# Antibody mutations against a saposin B-type domain protein

The target was the saposin B-type domain-containing protein from Diabrotica balteata.

Target sequence: MKTTLFLAVLACVGLTVYGQKNDFFCDTCVSFATAIQNFVKEEIPLDQVEKDAQALCDLLPGDLKTFCEKDLLPEVEKIYNAVSSTSPQEICQDLELC

Starting antibody Fv, numbered sequentially along each chain: VH: EVQLQESGPSLVKPSQTLSLTCSVTGDSITSGYWSWIRKFPGNKLEYMGYILTSGYAIYHPSLKSRISITRDTSKNQHYLQLSSVTTEDTATYYCANAKLDYWGEGTLVTVSA VL: DIVLTQSPATLSVTPGDSVSLSCRASQSVGFFLHWYQQKSHESPRLLIKYISELQSGIPSRFSGSGSGTDFTLSINSVETEDFGMYFCQQGLNFPFTFGGGTKLEIK

The predicted pose of the binder on its target:
């Protein structure tokens, strides 16, 4: 049901179909890692970032929220520790989401 | 029904601190992120920063040395302070939720001597 | 900062015309591209989120398309209530940024 609703929305625009779903997961990972990178730049401690990370997922629509909760939230500490030396794009490639 | 309302002075002198209040009804300010945006004369919009569920804030880098976003959870309000203002800070100031689908009415703040 | 360039700056049309407004990003914003309408003396109103998802309550004559760096807001058969400013906004990289706007006005 979730996937069907998402595809129906994409089909209405005529440009993106089933095959672009993986690009959305990559974009979502990059957005999530970028937000954590900014939290690290503001010196927000890991335990507070972990508490705030659910709210990042809550901003996302439908299947992307579920993807964020299932596949990104468990990686928060790993991302937090990596963003000072590794770009969000590279982190998401290392997580095999890009 | 989430509603947001900005309040504060409409005229501020250069070098002073601009202080605005955003009052939120219909949702708890601890359940998500909340934003401040301003619109300059000439229709340029700037995302100033946002406050996290934890109470920490993230600021536009150009404003970081003089901006503060804080909250009072018992009043369900969040606040913008911008220090050392100049005439270039003259703008309409909006508060909004993180998704930017709920905006306050906006308040024009003029910085002039 | 990601710069969003909107064109044209002003678009003069007659009600019933169909129009397209352009937004170009200085680097890829993924699907984190949103569109707002702002009428005189009003707050911005979210029209379209994530390139093409129509916000609840927005008429179906509005649609969005594009990918990566090039995005379009389309209005099929402009109505008199549609005149005003239109802004694109990227939500991928902080600081989040807005385009300079397109003014849709009556010819």
């Amino acid at each position: 049901m979730k996937t069907t609703l998402f595809l129906a929305v994409l089909a209405c625009v005529g440009l993106t179909v089933y095959g672009q779903k993986n690009d959305f997961f990559c974009d979502t990972c990059v957005s999530f890692a970028t937000a954590i990178q900014n939290f690290v730049k503001e010196e927000i401690p890991l335990d507070q970032v972990e508490k705030d990370a659910q709210a990042l997922c809550d901003l996302l629509p439908g299947d992307l929220k579920t993807f964020c909760e299932k596949d990104l939230l468990p990686e928060v500490e790993k991302i937090y520790n990596a963003v000072s030396s590794t770009s969000p794009q590279e982190i998401c490639q290392d997580l095999e989401l890009c | 029904e989430v509603q947001l309302q900005e309040s504060g002075p409409s005229l501020v002198k250069p070098s002073q601190t601009l202080s605005l209040t955003c009052s939120v009804t219909g949702d708890s300010i601890t359940s998500g992120y909340w934003s401040w945006i301003r619109k300059f004369p000439g229709n340029k919009l700037e995302y100033m920063g946002y406050i996290l569920t934890s109470g920490y804030a993230i600021y536009h880098p150009s404003l970081k040395s003089r901006i503060s976003i804080t909250r009072d959870t018992s009043k369900n309000q969040h606040y913008l302070q911008l220090s050392s203002v100049t005439t270039e800070d003259t703008a309409t100031y909006y508060c909004a939720n993180a998704k930017l689908d709920y905006w306050g009415e906006g308040t024009l703040v003029t910085v002039s001597a | 900062d990601i710069v969003l360039t909107q064109s044209p700056a002003t678009l003069s049309v007659t009600p019933g015309d169909s129009v397209s407004l352009s937004c170009r990003a200085s680097q890829s914003v993924g699907f984190f591209l949103h569109w707002y309408q702002q009428k005189s003396h009003e707050s911005p109103r979210l029209l379209i989120k994530y390139i093409s998802e129509l916000q609840s309550g927005i008429p179906s004559r509005f649609s969005g398309s594009g990918s990566g760096t090039d995005f379009t807001l389309s209005i099929n058969s402009v109505e008199t209530e549609d005149f005003g400013m239109y802004f694109c906004q990227q939500g991928l990289n902080f600081p989040f940024t807005f385009g300079g706007g397109t003014k849709l006005e009556i010819k």

All structures and binding outcomes here were predicted by computation, and none was measured in an assay.

## The aromatic contacts and their neighbours

The first trial made the mutation heavy Tyr33Arg in CDR-H1. The tyrosine had packed against target Asp52, Ala55 and Leu56 and hydrogen-bonded to the Asp52 backbone. The modelled interface deteriorated sharply, and no reliable binding pose emerged. A flexible, charged side chain probably suited this partly nonpolar patch poorly, despite the nearby aspartate.

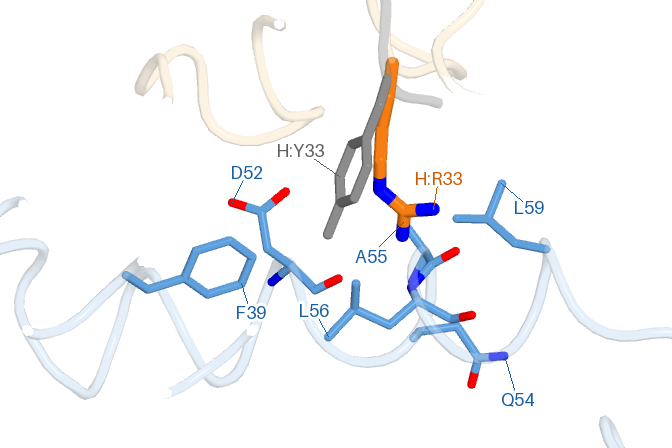
Heavy Tyr33Arg, overlaid on the earlier pose near target Asp52, Ala55 and Leu56, with the old side chain gray, the new one orange and target residues blue. Only one of the repeated predictions is pictured each time, with dashes for its possible hydrogen bonds; the description keeps to bonds found in a majority of the models.

Light Leu92Phe changed a CDR-L3 residue that rested on target Ser31. Predicted affinity increased, and this design became the template, the running best on which later trials were built. Phe92 reached target Asp27 and Val30 as well, and its backbone hydrogen-bonded to Ser31. Broader coverage of the helix apparently outweighed small contact losses elsewhere.

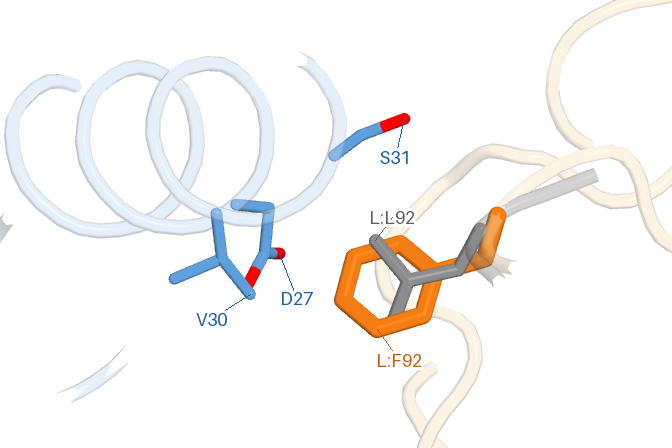
Light Leu92Phe beside target Asp27, Val30 and Ser31.

Heavy Tyr50Ile and light Tyr50Met were tried together. The heavy tyrosine had grazed target Phe39, while the light one, in CDR-L2, lay against target Pro61 and hydrogen-bonded to the Leu59 backbone. The pair underperformed badly in silico and could not be placed confidently on the target. Losing either ring or its hydroxyl could have been responsible.

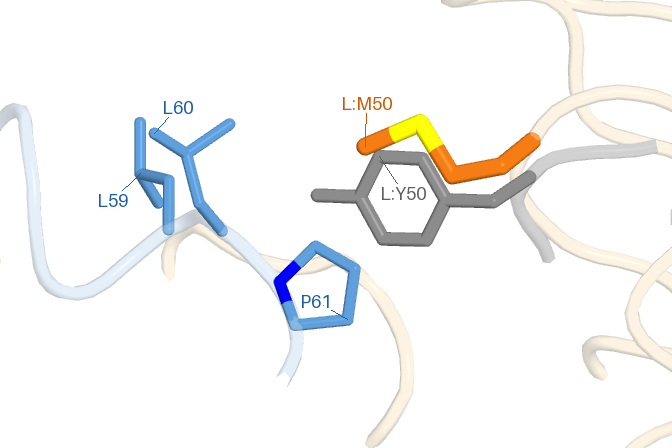
Light Tyr50Met near target Leu59, Leu60 and Pro61.

Next came light Phe31Trp/Phe94Tyr. Phe31, in CDR-L1, had covered target Phe24, Asp27 and Leu64, whereas Phe94 only brushed Asn38. The modelled interaction got much weaker. Trp31 retained only Phe24, and Tyr94 stayed peripheral, suggesting that the larger indole fitted poorly, although neither mutation was tested alone.

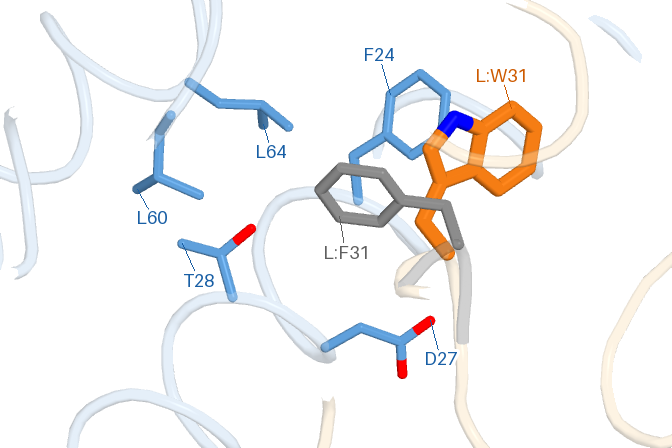
Light Phe31Trp with target Phe24, Asp27 and Leu64.

Heavy Ser54Gly was then paired with light Phe94Ile. The CDR-H2 serine had touched target Gln48 and hydrogen-bonded to Asp52 through side chain and backbone; Phe94 was again marginal. Predicted affinity decreased. Gly54 scarcely reached either partner and Ile94 still only skimmed target Asn38, making the lost hydrogen bonding the likelier cause.

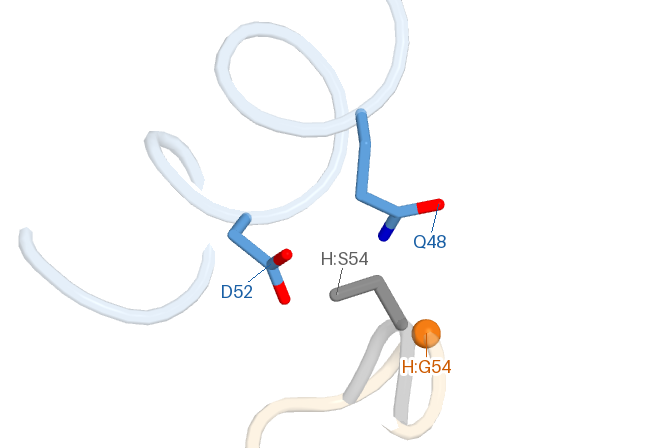
Heavy Ser54Gly beside target Gln48 and Asp52.

Heavy Tyr56Met/Ala98Phe altered a CDR-H2 ring lying across target Ile44, Pro45 and Gln48, and a CDR-H3 alanine just within reach of Leu59. The combination was expected to hurt considerably. Met56 kept only Ile44, while Phe98 packed on Leu59. That added contact may have failed to offset the missing ring, or the bulky Phe98 may itself have been unfavorable.

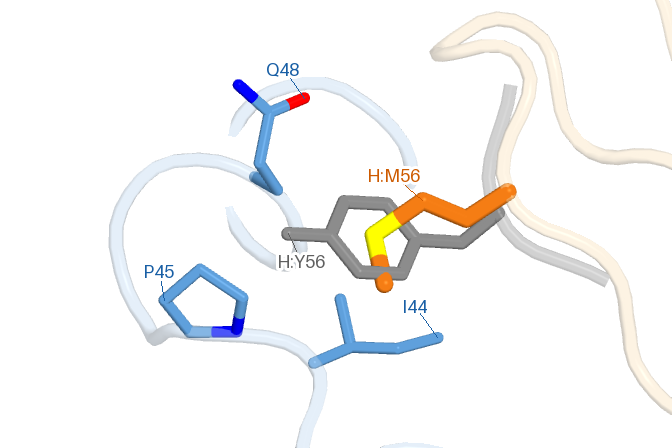
Heavy Tyr56Met against target Ile44, Pro45 and Gln48.

Heavy Tyr56Leu/Ile58Leu replaced the same tyrosine and a nearby isoleucine that contacted target Phe39 and Glu42. The modelled interface deteriorated severely. Leu56 held only Ile44 and Leu58 only Phe39, and heavy Tyr33 and Thr53 each lost hydrogen bonding to target Asp52. Reduced packing may have unsettled the neighbouring polar contacts.

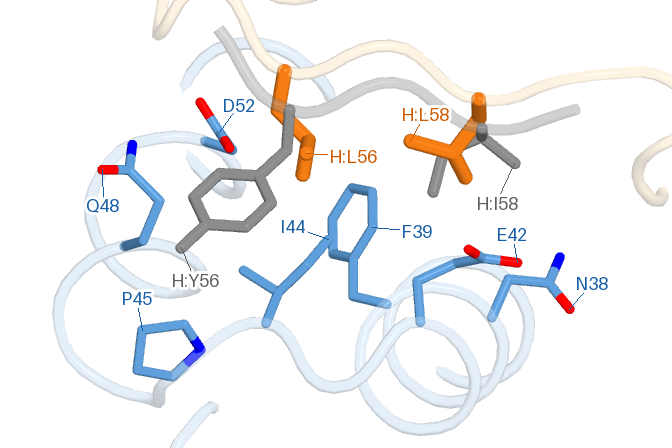
Heavy Tyr56Leu/Ile58Leu among target Phe39, Glu42, Ile44, Pro45 and Gln48.

Light Phe32Trp enlarged a CDR-L1 ring seated among target Asp27, Thr28, Ser31 and Leu60. It underperformed the template in silico. Trp32 kept the same partners, but adjacent light Phe31 traded target Asp27 for Pro61. The extra bulk perhaps displaced its neighbour, though the contacts gave no clear explanation.

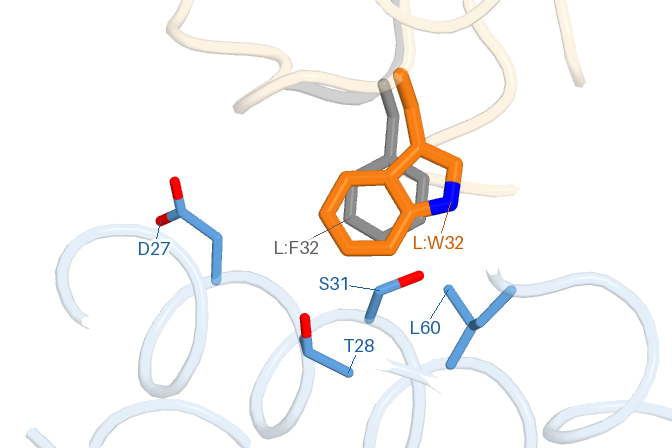
Light Phe32Trp amid target Asp27, Thr28, Ser31 and Leu60.

## Around target Asp52 and Phe24

In CDR-H2, heavy Leu52Thr/Thr53Val changed a leucine packed against target Phe39 and Asp52, and a threonine whose side chain and backbone hydrogen-bonded to Asp52. The modelled interaction got stronger, and both mutations entered the template. Thr52 preserved the packing and added a hydrogen bond to Asp52, while Val53 kept the backbone bond. Heavy Tyr33 and Ala98 also gained contact with target Asp52 and Leu59, respectively, suggesting a snugger fit overall.

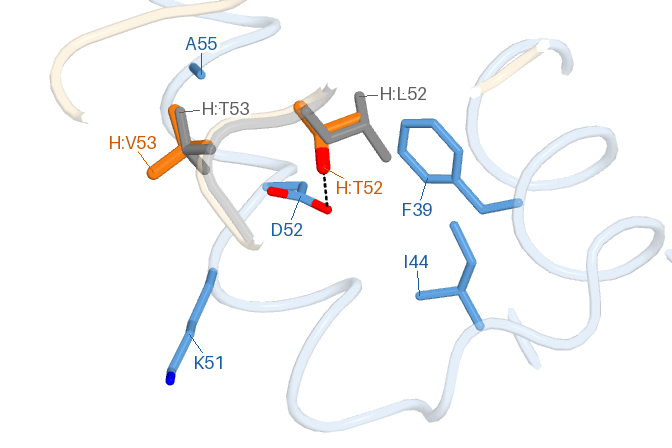
Heavy Leu52Thr/Thr53Val near target Phe39, Lys51 and Asp52.

Light Phe31Gln/Phe94Tyr revisited the ring now resting on target Phe24 and Leu64, along with the one at the fringe of Asn38. Predicted affinity decreased. Gln31 still touched Phe24 and hydrogen-bonded to its backbone and to target Thr28, but lost Leu64; Tyr94 remained marginal. Polar bonds may have been a poor exchange for nonpolar packing, although Tyr94, shared with the tryptophan trial, could have contributed to both declines.

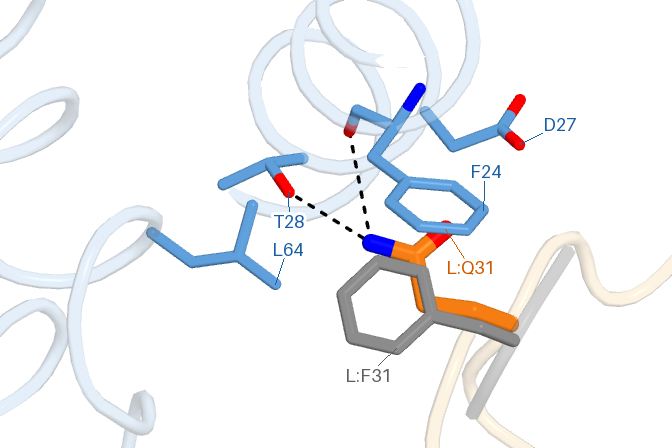
Light Phe31Gln with target Phe24, Thr28 and Leu64.

Heavy Tyr33Phe was combined with light Ile51Thr. The tyrosine had contacted target Asp52, Ala55 and Leu56, bonding to the Asp52 backbone, while Ile51 in CDR-L2 had no lasting target contact. The modelled interface improved, and this became the template. Phe33 gave up the hydrogen bond, kept the packing and added target Phe39; Thr51 remained out of contact. Given the arginine result, the ring seemed to matter more than its hydroxyl, but an indirect benefit from Thr51 could not be excluded.

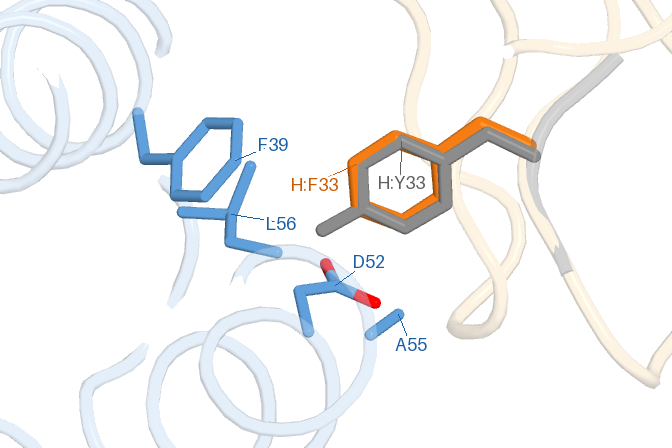
Heavy Tyr33Phe against target Phe39, Asp52, Ala55 and Leu56.

Heavy Thr52Leu restored the original residue in place of a threonine that touched target Phe39 and hydrogen-bonded to Asp52. Predicted affinity was essentially unchanged, and the template kept Thr52. Leucine packed on both residues without the bond, while heavy Phe33 and Tyr50 lost contact with Phe39. The threonine hydroxyl thus looked dispensable, hinting that Val53 mattered to the earlier gain.

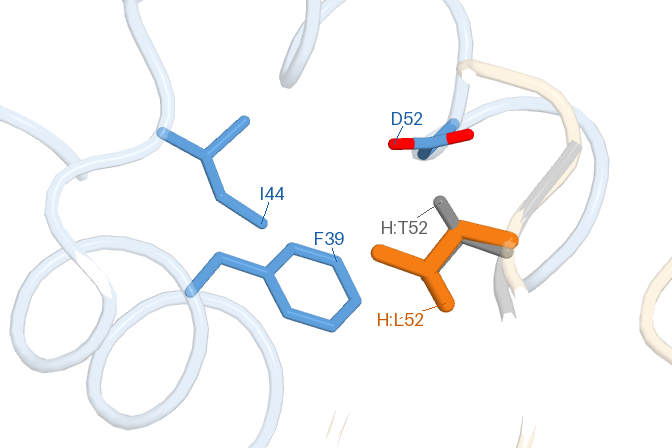
Heavy Thr52Leu beside target Phe39 and Asp52.

## The target's loops and flanking helices

Light Tyr50Ser shortened the residue that lay on target Pro61 and bonded to the Leu59 backbone. The mutation was expected to hurt. Ser50 made no persistent target contact, presumably because its hydroxyl could not span the gap and no ring remained to cover the proline.

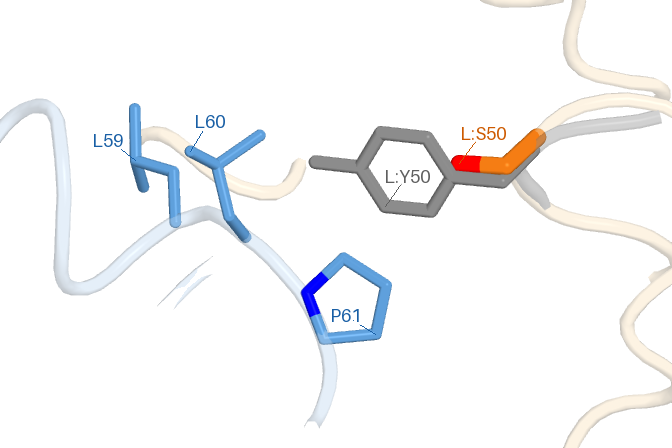
Light Tyr50Ser near target Leu59, Leu60 and Pro61.

Heavy Tyr56Phe accompanied light Gly30Ile. The tyrosine had spanned target Ile44, Pro45 and Gln48, and the CDR-L1 glycine had hardly met Asp27. This design underperformed by a wide margin in silico. Phe56 retained the tyrosine's partners and Ile30 packed on target Phe24 and Asp27, but light Phe32 lost Asp27 and Thr28. Crowding in CDR-L1 was a plausible cause, though the missing hydroxyl might also have mattered.

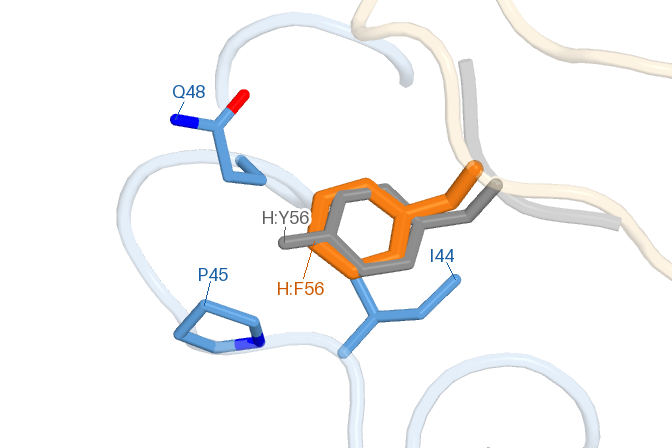
Heavy Tyr56Phe over target Ile44, Pro45 and Gln48.

Heavy Tyr56Gly with light Gly30Asp altered those same contacts. Predicted affinity decreased steeply. Gly56 only grazed target Ile44, Asp30 pressed against the like-charged target Asp27, and light Phe32 again lost Asp27 and Thr28. Lost packing and charge repulsion probably both contributed.

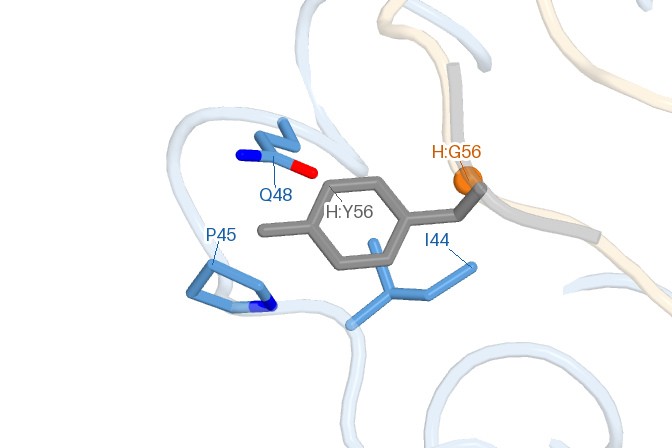
Heavy Tyr56Gly near target Ile44, Pro45 and Gln48.

Heavy Ser54Gln/Ile58Leu changed the serine that touched target Gln48 and bonded to Asp52, and the isoleucine now against Asn38, Phe39 and Glu42. The modelled interaction held about level, so the template stayed. Gln54 packed on target Lys51 and Asp52 and, unlike glycine, kept the backbone hydrogen bond. Leu58 kept the isoleucine's partners, and its apparent tolerance pointed to position 56 as the main problem in heavy Tyr56Leu/Ile58Leu.

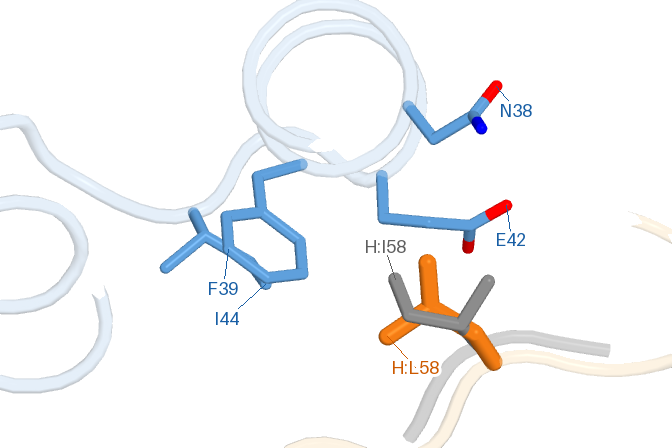
Heavy Ile58Leu beside target Asn38, Phe39 and Glu42.

## The whole interface

The best design carried heavy Tyr33Phe/Leu52Thr/Thr53Val and light Ile51Thr/Leu92Phe. It far outperformed the starting antibody in silico, with a confidently predicted interface.

Its sequence was: VH: EVQLQESGPSLVKPSQTLSLTCSVTGDSITSGFWSWIRKFPGNKLEYMGYITVSGYAIYHPSLKSRISITRDTSKNQHYLQLSSVTTEDTATYYCANAKLDYWGEGTLVTVSA VL: DIVLTQSPATLSVTPGDSVSLSCRASQSVGFFLHWYQQKSHESPRLLIKYTSELQSGIPSRFSGSGSGTDFTLSINSVETEDFGMYFCQQGFNFPFTFGGGTKLEIK

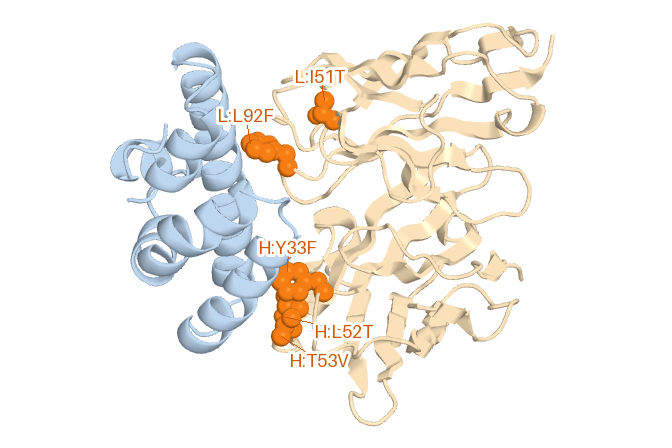
The final complex, with the target pale blue, the binder pale orange and side chains that differ from the start as orange spheres.

For this target, the predictions favored aromatic rings spread over the helices and loops: heavy Phe33 on target Phe39, Ala55 and Leu56, heavy Tyr56 on Ile44 and Pro45, light Tyr50 on Pro61, and light Phe31, Phe32 and Phe92 along the stretch from Phe24 to Ser31. The case for Tyr56 and Phe31 rested only on paired mutations.

They also favored backbone hydrogen bonds from heavy 53 and 54 to target Asp52, with more latitude in side chains: threonine or leucine at 52, valine at 53, and apparently serine or glutamine at 54 and isoleucine or leucine at 58. Heavy Lys64 formed a salt bridge with target Glu42 but was never varied.

The predictions argued against arginine at heavy 33, tryptophan at light 32 and serine at light 50. Less certainly, they disfavored glycine at heavy 54, replacing heavy Tyr56 or light Phe31, and bulk or negative charge at light 30, beside target Asp27.